# Side-chain swaps in a minibinder against an HTH arsR-type domain

The target is the HTH arsR-type domain-containing protein from Rickettsiaceae bacterium 4572_127.

Target sequence: MYSINTNFNVIFKAISYKTRTDILKLISKQNNLCLMDLTEKLKMGKQTLEFHLKILKSAGLIISKRSKEKILLSCNKKQINSCFKEFTKFIN

Starting binder: MSSEQLEKIIKLFEFQIEEAKEEVKRFPTKELKRFLRILEAIVEVLKKAKKNGSTDEEIEDNVFDAMLNVQ

The predicted pose of the binder on its target:
Amino acid sequence: MYSINTNFNVIFKAISYKTRTDILKLISKQNNLCLMDLTEKLKMGKQTLEFHLKILKSAGLIISKRSKEKILLSCNKKQINSCFKEFTKFIN
Amino acid sequence: MSSEQLEKIIKLFEFQIEEAKEEVKRFPTKELKRFLRILEAIVEVLKKAKKNGSTDEEIEDNVFDAMLNVQ
């Protein structure tokens, strides 16, 4: 990937695969989705979905919260401005 | 984010776009073409934000939406 900075390169790799943006769209439209909800809605196996979620989480694009016996997923839009702010601090 | 900071980010993304265009010519994969379209969508959002004086929150939302809605 081309160098803007490390965090943006990780983000771009994560979303260059359309499947992962489909996952993000679903999470962004609906609150309180858990892993089971996503497997059913995407018609995707659990292991395949967990692989993609790991990539999205590593890029900082999703947040997981434990609620009772479930892990709930949400989008982290703040990662975008965090990357911009990190870049501007570095070049200051 | 100041207008000066925003312009520096736009120029960095424009440089990245030109490099991505050359790579697409050599390796026209769906993923690399999508990467290029994402960069272009982000730059358009940033240029509008600079022109309109958008808040950091508006930029965050619009960039996120642009990235997700690329075909």

All structures and binding effects here were computed, and none has been tested by experiment.

## E31M, L68Y and N69A

The binder's E31 grazed target S16 and Y17, and N69 grazed K25. L68, in helix 3, lay against target T21, L24 and K25, with a backbone hydrogen bond to K25. With all three swapped, the variant ranked far lower than the start. No reliable bound arrangement emerged, so no new contacts could explain the drop.

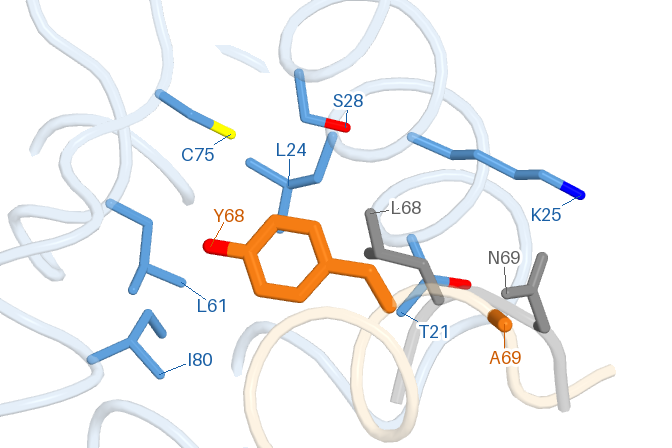
L68Y and N69A near target T21, L24 and K25, with old side chains gray, new ones orange and target residues blue. Only one of the repeated predictions is pictured each time, with dashes for its possible hydrogen bonds; a bond that most other predictions lack is treated as absent in the text.

## I9L, L46F and L68Q

In helix 1, I9 touched target F84, F87 and T88. L46 in helix 2 also met F84, while L68 lay on the L24 patch. The modelled interface deteriorated. L9 kept only T88, F46 stayed on F84, and Q68 gave up T21 and L24 while hydrogen-bonding to S28. Lost nonpolar packing may have outweighed the new bond.

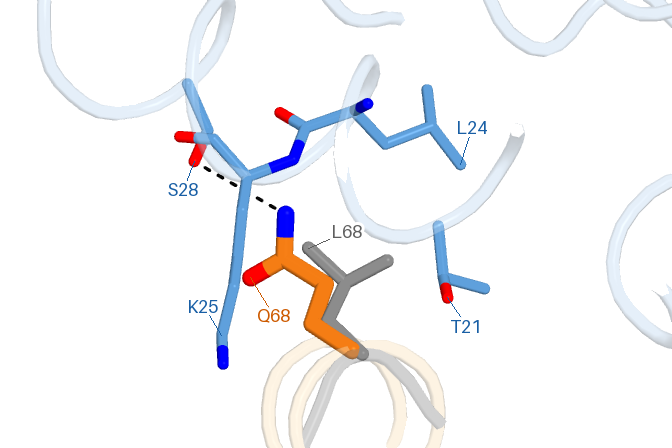
L68Q beside target T21, L24, K25 and S28.

## E23I, F35Y and D65N

The binder's E23 had no steady partner, F35 in helix 2 rested on target F12, and D65 brushed K77. These swaps were predicted to diminish binding. Y35 still met F12, I23 and N65 made no lasting contact, and binder I9 lost target F84 and F87. A hydroxyl may suit the F12 patch poorly, though that swap was not isolated.

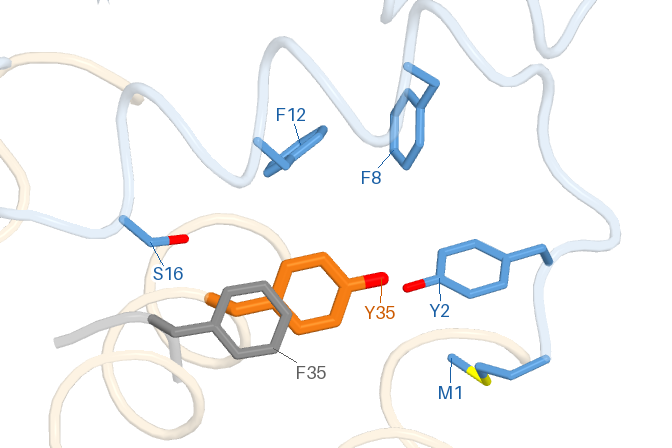
F35Y with target F8, F12 and S16.

## E23M, I59L and E60G

E23 lay off the interface. In helix 3, I59 touched target F84, while E60 lay against K77, K78 and N81, hydrogen-bonding to N81 and the K78 backbone. This variant ranked higher and became the running best. M23 remained without a partner, L59 only skimmed F84, and G60 bonded to N81 through its backbone. Removing the glutamate may have let the helix settle more comfortably, but the credit belonged to the trio.

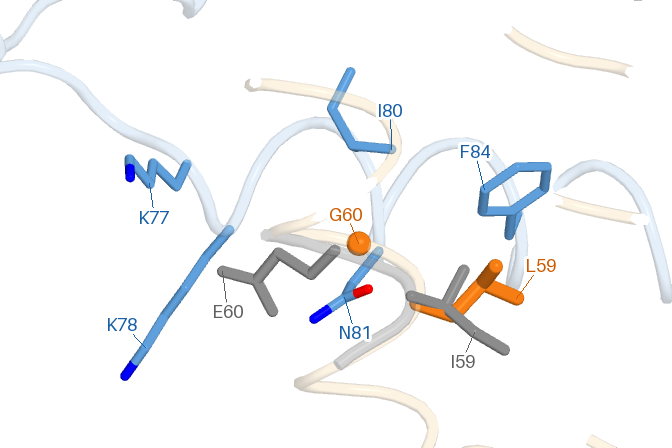
E60G and I59L near target K77, I80, N81 and F84.

## L46H

The binder's L46 sat against target F84. Histidine there made the modelled interface deteriorate sharply. H46 still reached F84, but binder M1 and I9 lost it. A polar ring probably disrupted the nonpolar cluster around that phenylalanine.

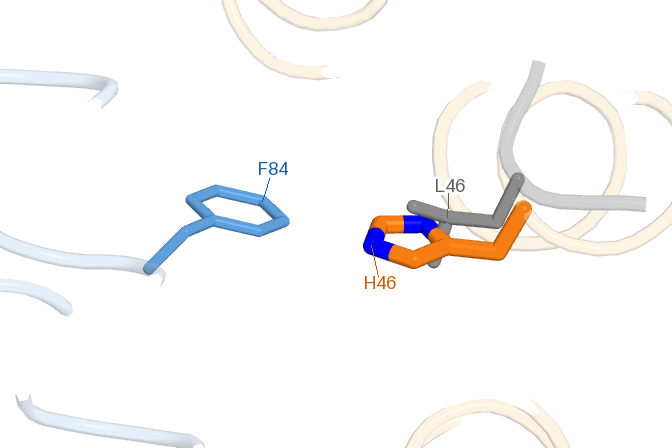
L46H next to target F84.

## Q16F, E31T and L68Y

In the running best, Q16 touched target I4, E31 touched S16, and L68 met L24 and K25. The combination was predicted to diminish binding greatly, and the binder could not be placed with confidence. Both variants containing L68Y had ended this way, suggesting that tyrosine was too bulky there, although each also changed position 31.

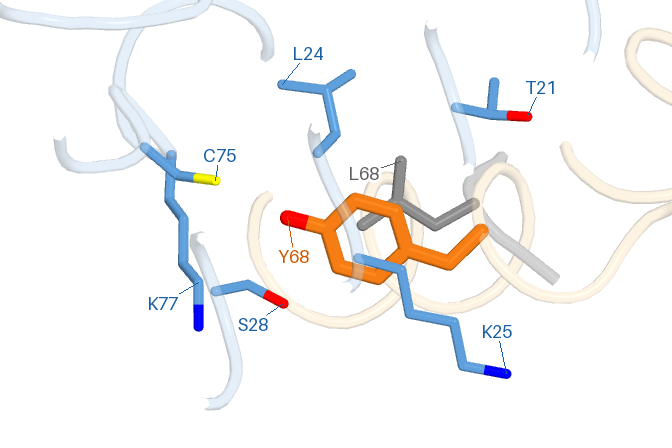
L68Y among target T21, L24, K25 and S28.

## L6I

L6, in binder helix 1, had no stable contact with the target. The variant ranked about level with the running best and was not kept. I6 was equally uninvolved, as might be expected for a conservative swap away from the interface.

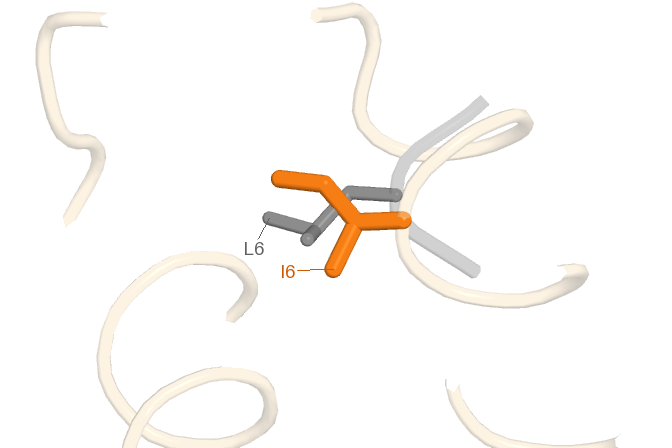
L6I, with no target residue near enough to draw.

## L68I

The binder's L68 lay against target L24 and K25 and made a backbone hydrogen bond to K25. Isoleucine was predicted to boost binding, and this variant became the running best. I68 kept both neighbors without the hydrogen bond, while binder F13 and Q16 lost target I4. The contacts did not explain the gain, though the branched shape may have fitted better.

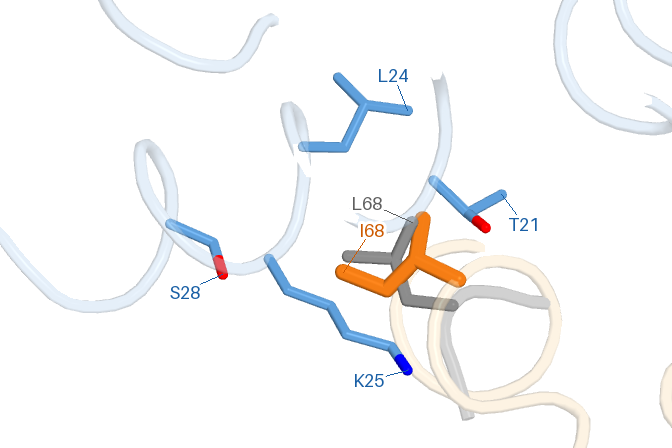
L68I beside target T21, L24, K25 and S28.

## L12Y, F35R and G60T

The binder's L12 grazed target I91, F35 rested on F12, and G60 made its backbone bond to N81. The variant ranked lower. Y12 reached F87, R35 stayed on F12, and T60 exchanged the N81 bond for packing on K77 and I80. The salt bridge to target K77 moved from binder D65 to D61, hinting that helix 3 had shifted.

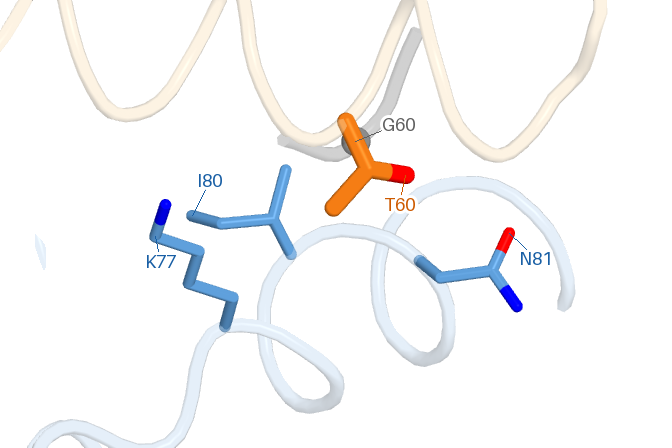
G60T with target K77, I80 and N81.

## Q5K

Q5, early in binder helix 1, touched target T88. Lysine left predicted binding essentially unchanged and was not carried forward. K5 only brushed T88 and I91, so this edge contact probably mattered little.

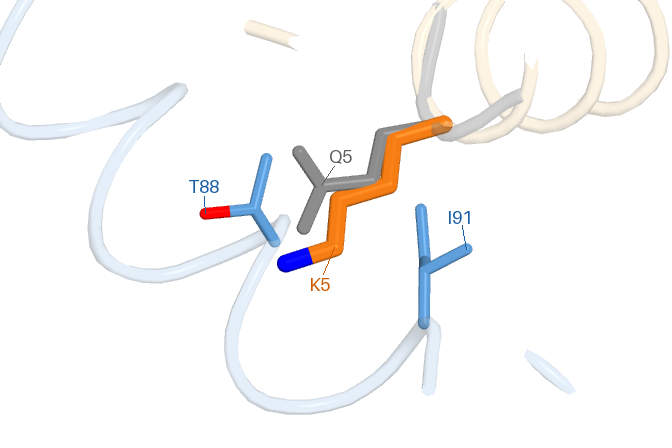
Q5K near target T88 and I91.

## E4K, L12Y and G60T

The binder's E4 had no steady partner, L12 was barely in reach of target I91, and G60 bonded to N81. The modelled interface deteriorated. K4 touched nothing consistently, while Y12 and T60 repeated their earlier contacts, and binder M67 lost target I11 as before. A similar decline without F35R pointed to L12Y, G60T or both.

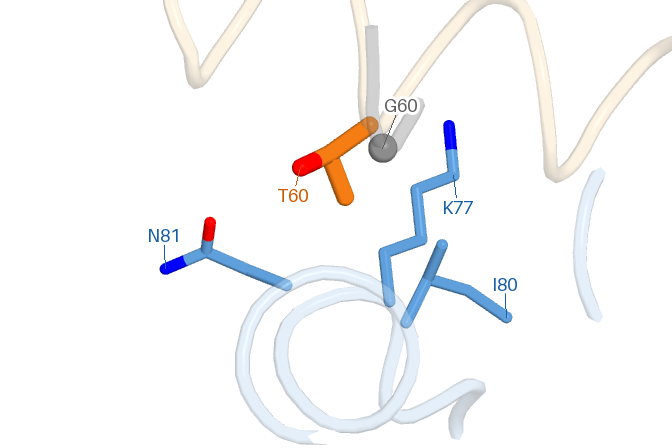
G60T beside target K77, I80 and N81.

## F13S

From binder helix 1, F13 reached the target's aromatic group of F8, F12 and F87. Serine was predicted to diminish binding. S13 held none of these contacts, presumably being too short and polar to fill the space.

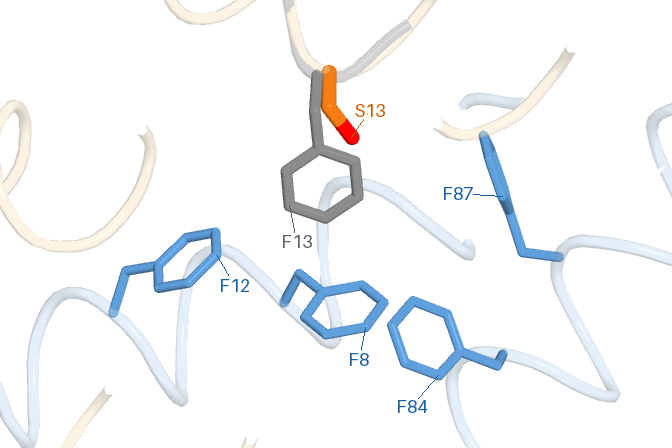
F13S with target F8, F12, F84 and F87.

## I9V, L59F and G60N

The binder's I9 contacted target F84, F87 and I91, L59 met F84, and G60 bonded to N81. Together the swaps ranked lower than the running best. V9 lost I91, F59 stayed on F84, and N60 touched K77 and bonded to the N81 backbone. Binder D65 lost its salt bridge to K77. Shorter reach at position 9 or extra bulk in helix 3 could have been responsible.

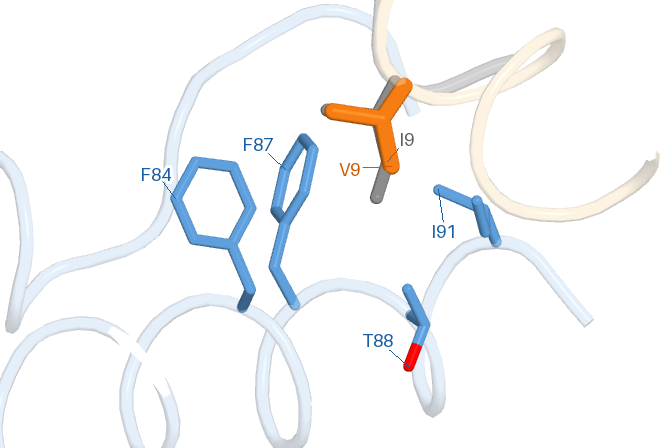
I9V near target F84, F87, T88 and I91.

## F13L

This swap put leucine where F13 had met target F8, F12 and F87. The modelled interface deteriorated. L13 touched target I4 instead of the rings, suggesting that nonpolar character alone could not replace phenylalanine's size and shape.

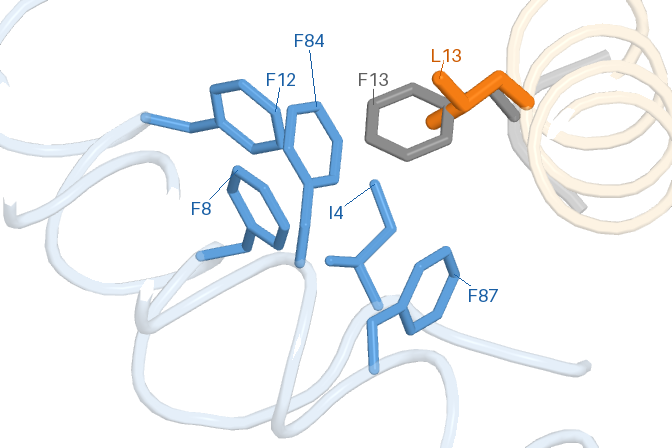
F13L among target I4, F8, F12 and F87.

## G60A

The binder's G60 met target N81 through a backbone hydrogen bond. With alanine the ranking hardly moved, and glycine was retained. A60 packed against I80 and N81 without the bond, so a methyl group apparently fitted and the bond seemed dispensable.

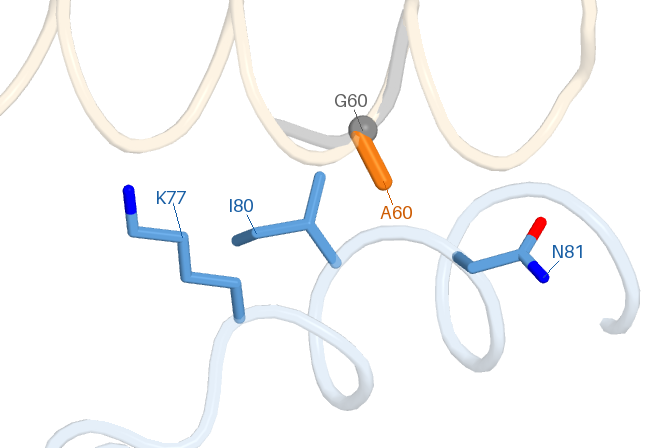
G60A with target K77, I80 and N81.

## V63L

V63, in binder helix 3, sat against target I80 and F84. The leucine variant ranked far lower. L63 kept both partners, but binder F13 lost target F8 and M67 lost I11. In a tight site, the longer side chain probably pushed neighboring contacts out of place.

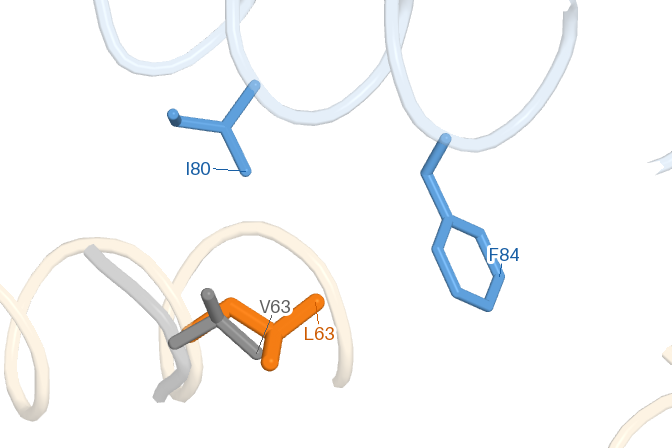
V63L against target I80 and F84.

## F13H

Here histidine replaced the binder ring that touched target F8, F12 and F87. The swap was predicted to diminish binding severely. H13 kept F87 and hydrogen-bonded to target Y2, but left F8 and F12. Taken with serine and leucine, this suggested a need for a ring both large and nonpolar.

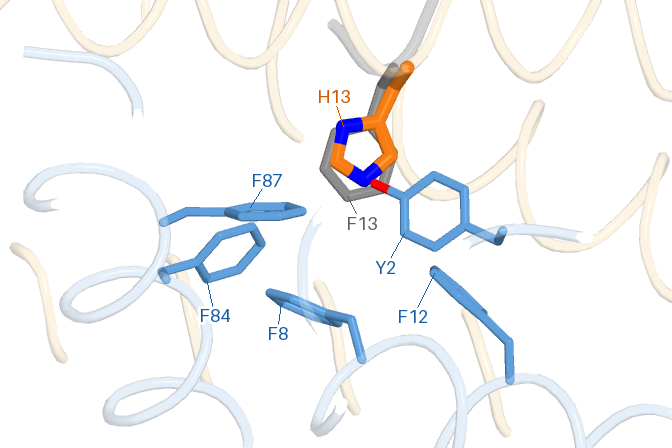
F13H with target Y2, F8, F12 and F87.

## M1A, K8R and R34Y

The binder's M1 touched target F84 and T88, and K8 touched I91. R34, in helix 2, lay along S16, K18 and T21, hydrogen-bonding to T21 and the I15 backbone. This variant ranked lower. A1 lost its contacts, R8 kept I91, and Y34 preserved all but the I15 bond. Either loss might have contributed.

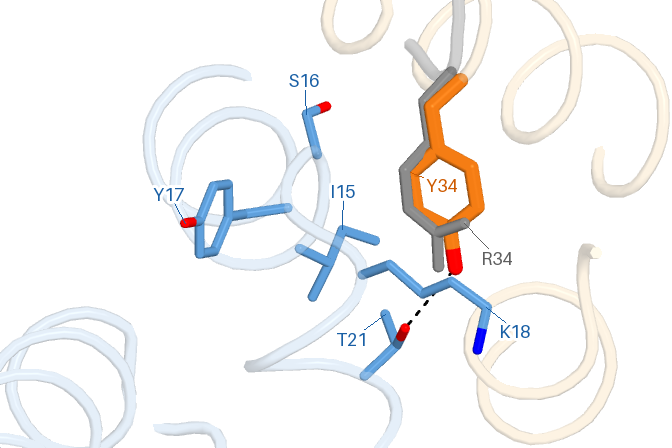
R34Y beside target I15, S16, K18 and T21.

## E57D

E57, in binder helix 3, made only glancing contact with target N81. The modelled interface was about as good with aspartate, and the swap was not adopted. D57 hydrogen-bonded to N81, but such a bond at the rim may gain little over bonding to water.

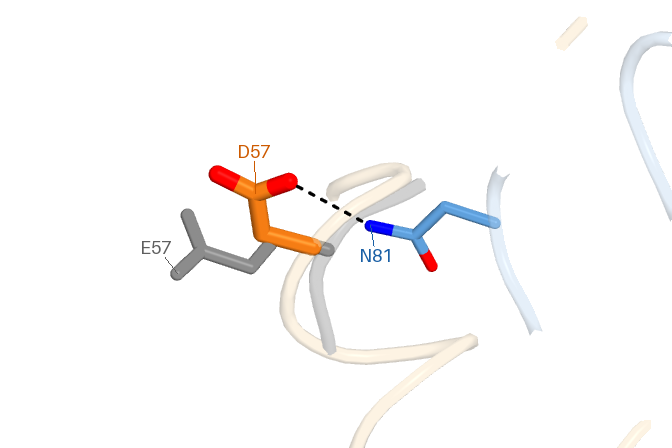
E57D next to target N81.

## The final design and what the target favors

The best design overall carried E23M, I59L, E60G and L68I. It ranked far higher than the start, with a confidently predicted interface.

Final binder: MSSEQLEKIIKLFEFQIEEAKEMVKRFPTKELKRFLRILEAIVEVLKKAKKNGSTDEELGDNVFDAMINVQ

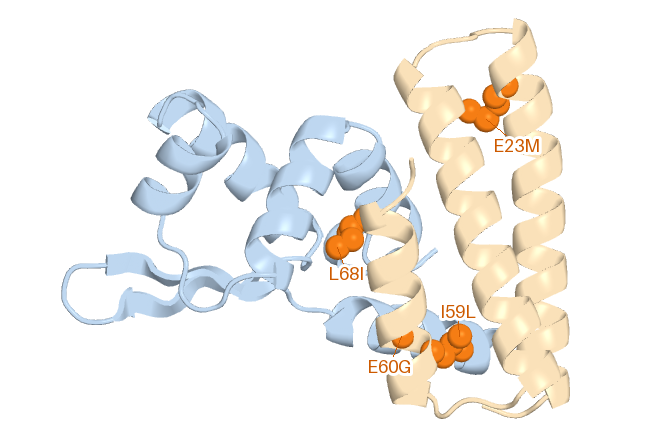
The final complex, with the target pale blue, the binder pale orange and side chains changed from the start as orange spheres.

The predictions favored closely fitted nonpolar packing. Single swaps supported phenylalanine at binder position 13 against target F8, F12 and F87, leucine at 46 against F84, valine at 63 against I80 and F84, and isoleucine at 68 against L24 and K25. Glycine and alanine served equally at 60, near target N81.

Other positions were supported mainly by their modelled contacts. Binder I9 and L59 joined the F84 cluster, F35, I38, L39 and I42 surrounded target F12, and F64 and M67 covered I80. Binder R34 supplied hydrogen bonds to target I15 and T21, and D65 paired with K77.

The predictions argued against polar side chains at binder positions 13 and 46, a smaller one at 13, and extra length at 63. Less certainly, they disfavored tyrosine at 68 and anything larger than alanine at 60. New hydrogen bonds brought no evident predicted benefit, especially where nonpolar packing was lost.